The target is an archaeal protein containing a CRM domain, a small fold generally associated with RNA binding. The site considered here is a mostly helical surface, bordered by loops and strand residues, on which charged and polar side chains surround a few nonpolar ones.

The target sequence is: MYHMWKNFQDKPEGFNMKSIPSRILKLSADPSMRPTVRVGKSGSTEAIIAELKDQLENRELVKVKANRGIVGNSSERGGLFTSLAIQTGSRLVFQRGNVAVFWSGK

The binder is an antibody Fv, and its starting sequences are: VH: QVQLQESGPGLVKPSQTLSLTCSFSGFSLSTRGYAVGWIRQPSGKGLEWLAHISYSDIKLYNPSLKSRLTISKDTSKNQVSLKITSVTAADTAVYFCARLNFKKVGFDSWGQGTLVTVSS VL: DIQMTQSTSSLSASVGDRVTITCRASQSIFNILNWYQQKPGKAVKLLIYWASKLHSGVPSRFSGSGSGTDYTLTISSLQQEDFATYFCQQTTDAPLTFGQGTKLEIK

A model of the two together, with the target as the first chain:
């Protein structure tokens, strides 16, 4: 079945929507990368969003860890991390359990 | 009690700029939690996300249209505006504004939509 | 871009039927999948978010399931007011793309 939204199929990869380089995918999955942002019981607070944004201005990749007990199932974890990506204008490039890696997209 | 209402010109000539305003109540973009976005639907077709602007002024645009789109907000007036430059017949659609809830990562309240026709 | 495919554009069913509508993503979307209901002349309604979480005020006959790339919306006993068009949407990465819709028609 042909997609009804031809505009999406015919458009070039966007302005900030370039493919994720294989180097970035490999680095983001490296278990030795340490988290430098932690999300506590308050969730995605203004301070956490500002900290993630600041680190992404200075780094390609930032690893975030949600502390135990603040996220429940996989959908809640996905929701938290996806919300952080959208609120910071960054891309979620790796997630496993309570850990996610965000790419600045540069 | 959350309400969103679109207003727009109804009819726009090709090559002109389409300007749309979303007025909303029952929530604010002065505090965290939400964005307001624009989604359009040509007659008998599917939904196409265009752009949204968050409480923290982060703007995201559909890359297929980004060169023609400008989204802005006036937080004190509870309004979000969208401009689309250089319109063609392909821009004829019903235009919706909707609230993006960052906890759900979903558009949890929508306006009724406003029809914009691009015709000479 | 992440493409969302609803392979069935139109579906006929009767009141009381169990109806399943499918949606496939072109890549994994981490269960960040919304379902919406659209009726002519009415505001679009959010039904399901996070693939399976029921939005407040939505009847319990609606449910969502799936993971990875494959997702479904189920209406367990179809009511007269459920005849509408249903859209899936991913919100993991921009552009925030919708499926093309499945129109649920009486009979």
């Amino acid at each position: 079945m042909y997609h009804m939204w031809k505009n999406f199929q015919d458009k070039p990869e966007g302005f900030n929507m370039k493919s994720i380089p294989s180097r970035i995918l490999k680095l983001s999955a490296d278990p030795s990368m340490r988290p430098t942002v932690r999300v506590g019981k308050s969730g995605s607070t203004e301070a956490i969003i500002a900290e993630l944004k600041d680190q992404l201005e200075n780094r390609e990749l930032v690893k975030v860890k949600a502390n135990r007990g603040i996220v429940g199932n996989s959908s809640e974890r996905g929701g938290l991390f996806t919300s952080l990506a959208i609120q910071t204008g960054s891309r979620l490039v790796f997630q496993r359990g309570n850990v996610a890696v965000f790419w600045s997209g540069k | 009690q959350v309400q969103l209402q679109e207003s727009g010109p109804g009819l726009v000539k090709p090559s002109q700029t389409l300007s749309l305003t979303c007025s909303f109540s029952g929530f604010s973009l002065s505090t965290r939690g939400y964005a307001v976005g624009w989604i359009r639907q040509p007659s008998g077709k599917g939904l196409e996300w265009l752009a949204h602007i968050s409480y923290s002024d982060i703007k995201l645009y559909n890359p297929s249209l980004k060169s023609r789109l400008t989204i802005s907000k006036d937080t004190s007036k509870n309004q979000v505006s969208l401009k689309i430059t250089s319109v063609t017949a392909a821009d004829t659609a019903v235009y919706f504004c909707a609230r993006l809830n960052f906890k759900k990562v979903g558009f949890d309240s929508w306006g009724q939509g406003t029809l914009v026709t691009v015709s000479s | 871009d992440i493409q969302m495919t609803q392979s069935t554009s139109s579906l006929s069913a009767s009141v009381g039927d169990r109806v399943t509508i499918t949606c496939r993503a072109s890549q994994s979307i981490f269960n960040i999948l919304n379902w919406y209901q659209q009726k002519p002349g009415k505001a679009v309604k959010l039904l399901i978010y996070w693939a399976s979480k029921l939005h407040s005020g939505v009847p319990s006959r609606f449910s969502g399931s799936g993971s990875g790339t494959d997702y479904t919306l189920t209406i367990s006993s179809l009511q007269q007011e459920d005849f509408a068009t249903y859209f899936c949407q991913q919100t993991t990465d921009a552009p925030l793309t919708f499926g093309q819709g499945t129109k649920l028609e009486i009979k």

Binder residues carry the prefix H: for the heavy chain or L: for the light chain, while target residues have no prefix. Numbering is sequential along each chain and follows no antibody scheme. All structures are computer models, and the effects on binding are predicted from them rather than measured. Each mutant is made from, and compared with, the current lead, meaning the best design up to that point. Initially this is the starting design, which cannot be placed reliably on the target.

The mutant H:F102R, in CDR-H3, is predicted to bind more weakly than the starting design. It exchanges an aromatic ring for a long, positively charged side chain. Neither design has a dependable pose, so a preference for nonpolar character here is only an inference from the chemistry.

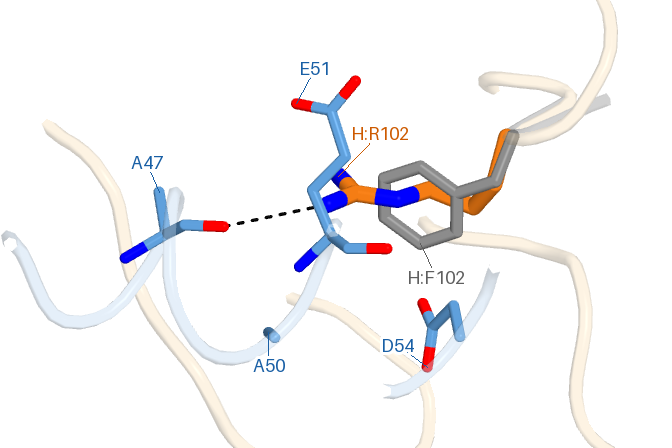
H:F102R near target residues A47, A50, E51 and D54, with the old binder laid onto the new pose, the old side chain in gray, the new one in orange and the target residues in blue. Only one of the repeated predictions is pictured each time, with dashes for its possible hydrogen bonds; the text counts only contacts that most of the models share.

With L:I32H/L:W50E/L:D93F, which alters all three light-chain CDRs, predicted affinity decreases. Two hydrophobic side chains in CDR-L1 and CDR-L2 become polar or charged, while an acid in CDR-L3 becomes aromatic. The binding mode remains uncertain, and the loss cannot be assigned to any one mutation.

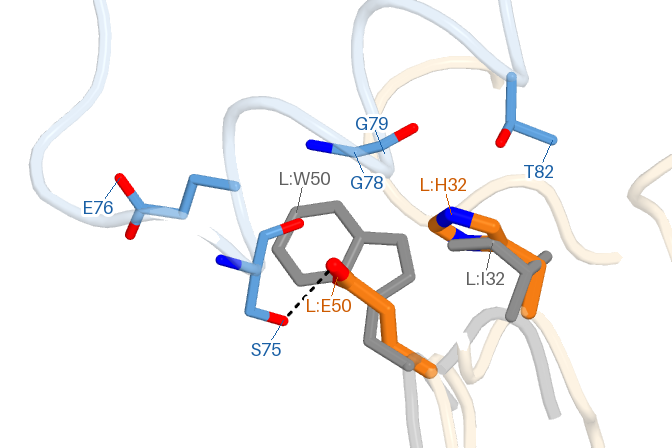
L:I32H and L:W50E beside target residues S75, E76, G78, G79 and T82.

L:P95G leaves predicted affinity essentially unchanged. Replacing proline with glycine should give the CDR-L3 backbone more freedom, but no well-defined complex results, and the proline is retained.

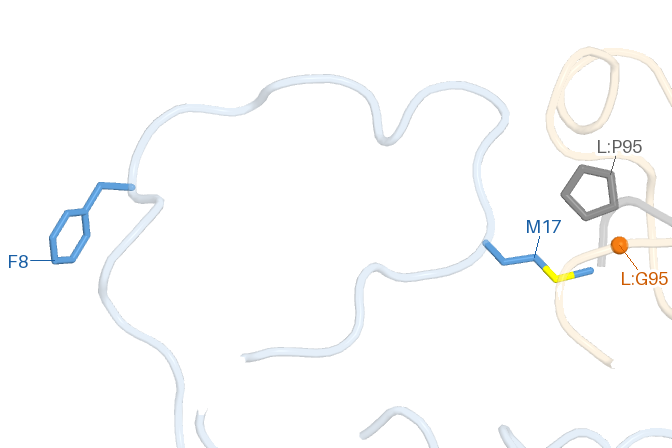
L:P95G with target residues F8 and M17.

The CDR-H3 mutant H:N101G underperforms in silico. Glycine removes an amide side chain and may loosen the loop, although there are no trustworthy contacts against which to check this explanation.

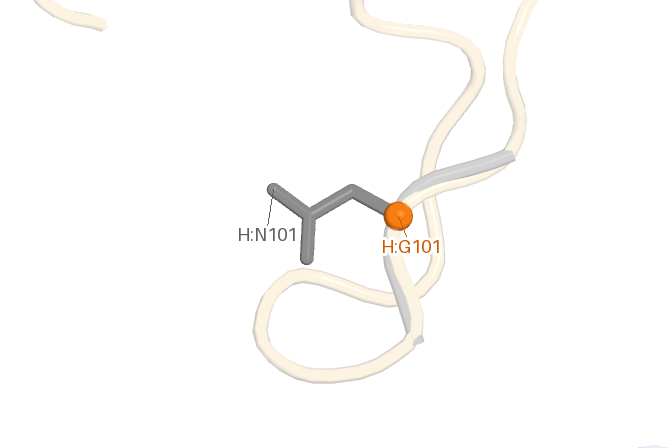
H:N101G, with the old binder laid onto the new pose and no target residue close enough to be drawn.

Further along the same loop, H:V105Y is expected to hurt binding. Tyrosine is much larger than valine and adds a hydroxyl group. Its bulk may be hard to accommodate, but the pose is too uncertain to establish a clash.

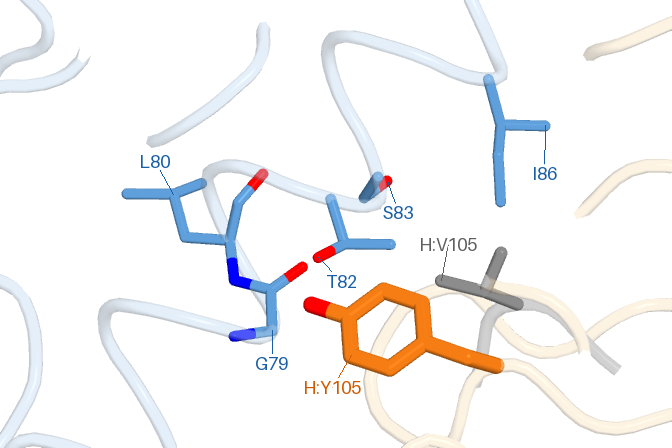
H:V105Y among target residues G79, L80, T82, S83 and I86.

The triple mutant L:I32T/L:W50D/L:D93N is predicted to bind about as well as the starting design. It puts smaller, polar or acidic side chains in CDR-L1 and CDR-L2 and neutralizes the CDR-L3 aspartate. With the interface still unresolved, individually neutral changes cannot be distinguished from effects that cancel. None is carried forward.

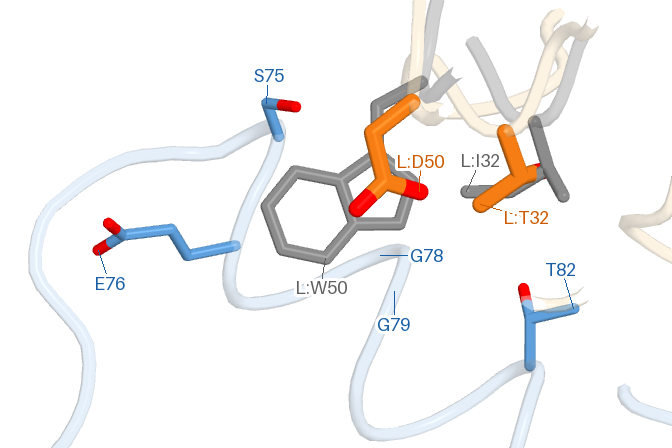
L:I32T and L:W50D beside target residues S75, E76, G78, G79 and T82.

For L:D93K alone, predicted affinity is lower. The mutation reverses a charge in CDR-L3, which suggests that a positive side chain suits this position poorly, although neither model reliably identifies a partner on the target.

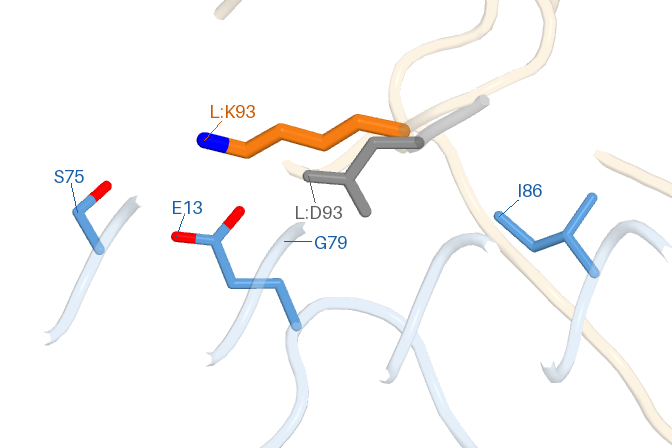
L:D93K with target residues E13, S75, G79 and I86, the old binder being laid onto the new pose.

H:I58V, in CDR-H2, is predicted to bind more tightly and becomes the current lead. The Fv now adopts a well-defined pose, in which H:V58 rests against the helical residues K53 and Q87. Valine keeps the branched, nonpolar character of isoleucine with one carbon fewer, so it may let the loop settle closer to the helices. The uncertain earlier pose prevents a direct comparison of contacts.

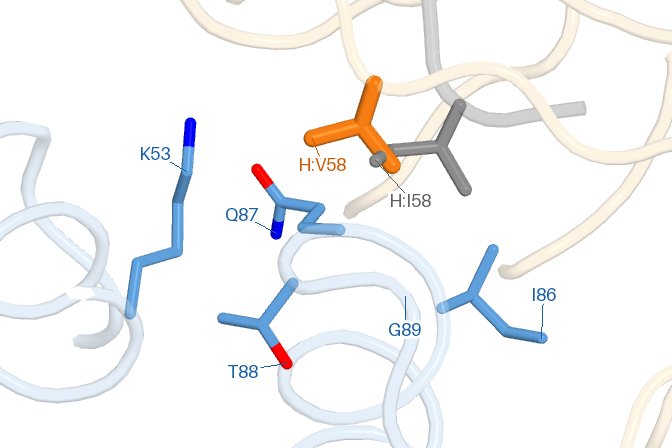
H:I58V with target residues K53, I86, Q87, T88 and G89.

Predicted affinity decreases sharply with H:L60D/H:L100T/H:F102N. In the current lead, H:L60 of CDR-H2 grazes I86 and G89, and H:L100 of CDR-H3 lightly contacts I86. H:F102 lies against I86 and Q87 while its backbone hydrogen-bonds to S83. The mutant makes all three side chains polar or charged and no longer has a reliable pose. Loss of the nonpolar surroundings of I86 is a plausible cause, though the share of each mutation is unknown.

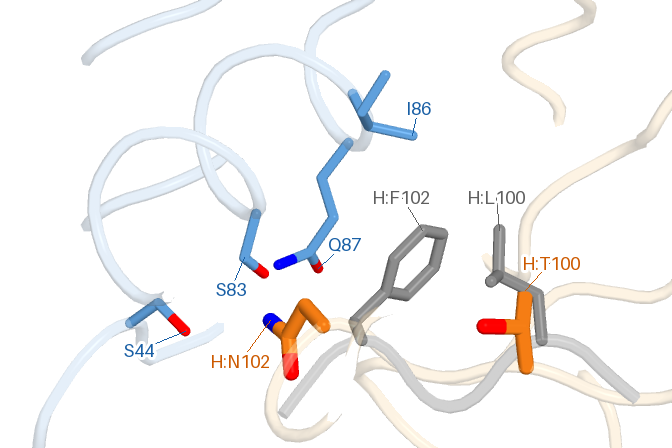
H:F102N and H:L100T with target residues S44, S83, I86 and Q87, the mutant being laid onto the earlier design's pose.

The CDR-L3 mutant L:T91F is predicted to bind far more weakly. L:T91 makes only marginal contact with T82 and I86, and with phenylalanine in its place the binding mode becomes uncertain. A light contact evidently need not mean room to spare: the ring may crowd the target helix or the neighbouring binder loops.

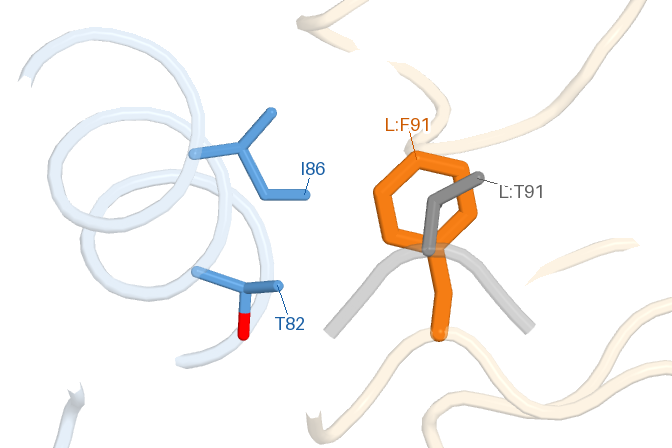
L:T91F beside target residues T82 and I86.

H:R32S, in CDR-H1, outperforms the current lead in silico and is carried forward with H:I58V. Both arginine and serine sit against E46. The pose shifts, and two contacts elsewhere disappear: the packing of H:V105 against G79 and a salt bridge between L:K53 and E76. These changes do not explain the gain.

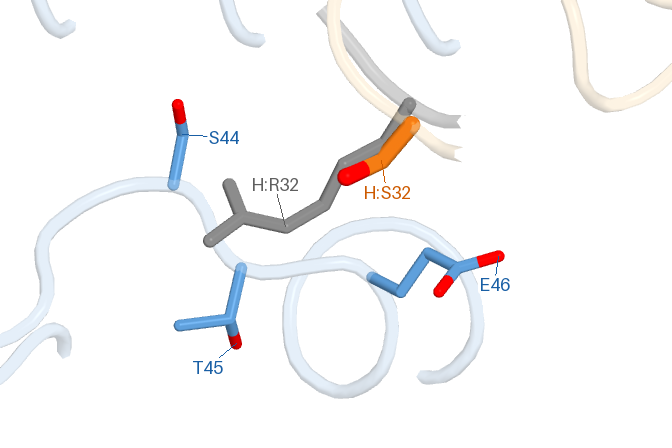
H:R32S with target residues S44, T45 and E46.

At the same position, H:S32H makes little difference to predicted affinity. Where serine contacts E46, histidine, in a shifted pose, contacts both T45 and E46 and hydrogen-bonds to the backbone of S44. The added interactions bring no net advantage, perhaps because polar groups must give up water to make them. Serine stays in the current lead.

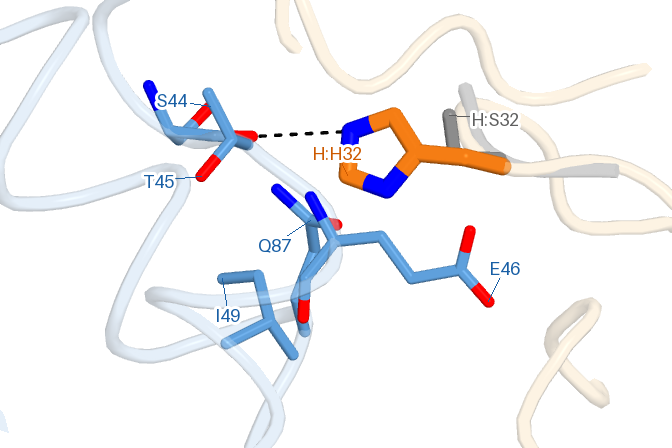
H:S32H with target residues S44, T45, E46, I49 and Q87.

With H:F102L in CDR-H3, predicted affinity increases, and this mutant becomes the current lead. Leucine keeps the backbone hydrogen bond to S83 and the contact with Q87, but gives up the ring's packing against I86. As the pose adjusts, H:V105 comes to lie against I86, H:Y55 gains a hydrogen bond to E46, and the salt bridge from L:K53 to E76 returns. A smaller side chain that is still nonpolar may allow the surrounding loops to fit better. This reading agrees with the poorer predictions for arginine and for the triple mutant containing asparagine.

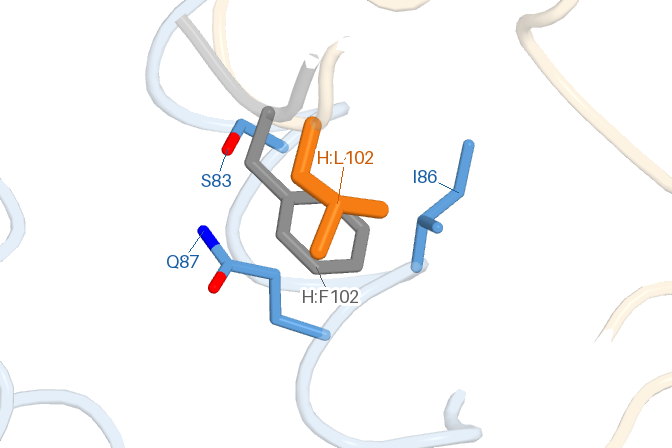
H:F102L beside target residues S83, I86 and Q87.

The mutant H:V105L/L:T91Q/L:D93G underperforms in silico by a wide margin. In the current lead, H:V105 fits against T82, S83 and I86, and L:T91 just reaches T82 and I86. L:D93 forms a hydrogen bond to N16 and a salt bridge with R91. The mutant, which cannot be positioned with confidence, enlarges two side chains facing the same helix and removes the carboxylate. Crowding, loss of the charge pair, or both could be responsible.

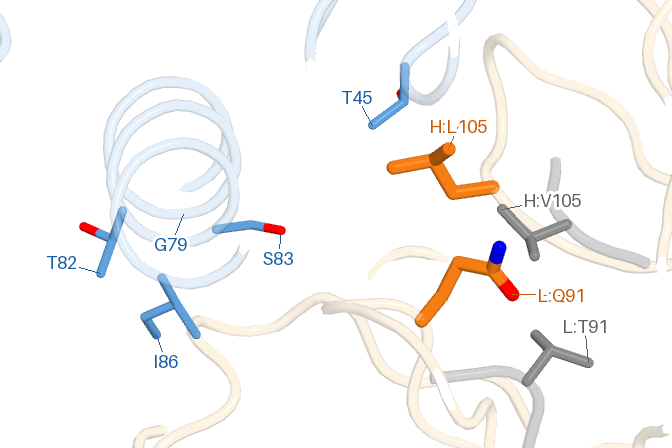
H:V105L and L:T91Q with target residues T45, G79, T82, S83 and I86.

For H:Y55F/L:F30L/L:A94G, predicted affinity is about level with that of the current lead, which is kept. Without its hydroxyl, H:F55 in CDR-H2 loses the hydrogen bonds to E46 and Q87 and only brushes Q87. In CDR-L1, the packing of L:F30 against L92 and Q95 dwindles to glancing contacts, while L:A94G in CDR-L3 trades a faint contact with N16 for one with M17. The pose also moves, bringing H:L60 and H:P63 against M17 and adding packing between L:D93 and R91. These gains may offset the losses.

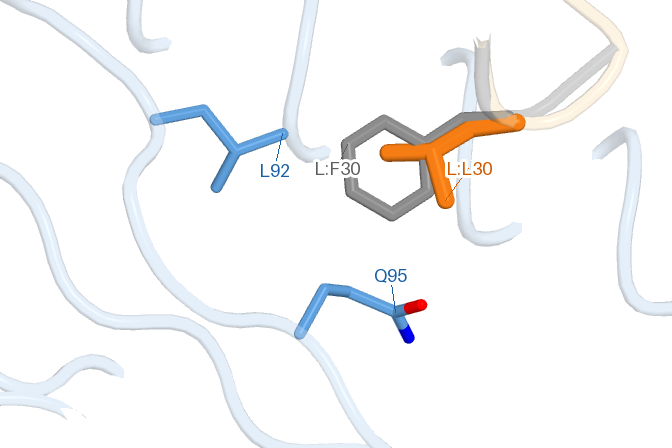
L:F30L with target residues L92 and Q95, the old binder being laid onto the new pose.

H:S32R/H:S54T/L:T91V is predicted to bind more tightly, and all three mutations are kept. In the preceding lead, H:S32 both touches and hydrogen-bonds to E46. Arginine keeps the packing but bonds to the backbone of S44 instead. In CDR-H2, H:T54 just reaches I86, where serine has no steady contact, and L:V91 retains a light contact with T82 alone. The pose shifts at the cost of the contacts of H:V105 with T82 and I86 and a hydrogen bond from L:N31 to S75. The contacts give no clear account of the gain, and no single mutation can be credited, particularly as serine is preferred to arginine in an earlier background.

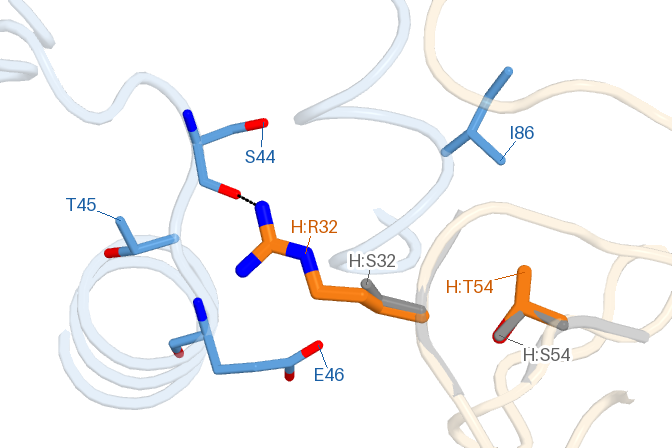
H:S32R and H:S54T with target residues S44, T45, E46 and I86, the old binder being laid onto the new pose.

This mutant is the best of the series. It differs from the starting design by H:S54T/H:I58V/H:F102L/L:T91V, is predicted to bind far more tightly, and has a confidently modelled interface.

Its sequences are: VH: QVQLQESGPGLVKPSQTLSLTCSFSGFSLSTRGYAVGWIRQPSGKGLEWLAHITYSDVKLYNPSLKSRLTISKDTSKNQVSLKITSVTAADTAVYFCARLNLKKVGFDSWGQGTLVTVSS VL: DIQMTQSTSSLSASVGDRVTITCRASQSIFNILNWYQQKPGKAVKLLIYWASKLHSGVPSRFSGSGSGTDYTLTISSLQQEDFATYFCQQVTDAPLTFGQGTKLEIK

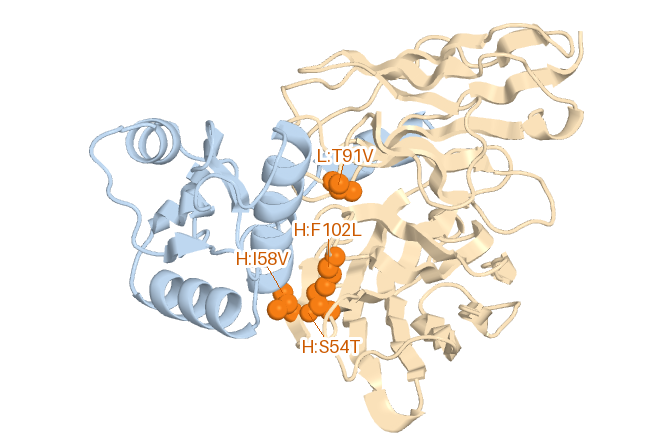
The whole final complex, with the target in pale blue, the binder in pale orange and the side chains that differ from the start as orange spheres.

Taken together, the predictions favor a binder that covers the helical stretch from S75 to Q87 with nonpolar side chains and places polar partners around it. L:W50 lies against S75, E76 and G79, and L:I32 against G78, G79 and T82, where the two glycines leave the helix open to close approach. H:V105 meets G79 and S83, and H:L102 contacts Q87 while bonding through its backbone to S83. On one flank, H:Y55 hydrogen-bonds to E46 and Q87, and H:R32 to the backbone of S44. On the other, L:D93 pairs with R91, L:F30 contacts Q95 and L:A94 contacts M17. Several flanking positions appear adaptable, since H:32 accommodates arginine, serine or histidine, and the joint change at H:55, L:30 and L:94 is neutral.

The clearest predicted preferences are for modest aliphatic side chains, valine at H:58 and leucine at H:102, together with compact, branched residues at H:105 and L:91 and an acid at L:93. The predictions argue against aromatic bulk at H:105 or L:91, positive charge at H:102 or L:93, glycine at H:101, and making the nonpolar side chains around I86 polar all at once.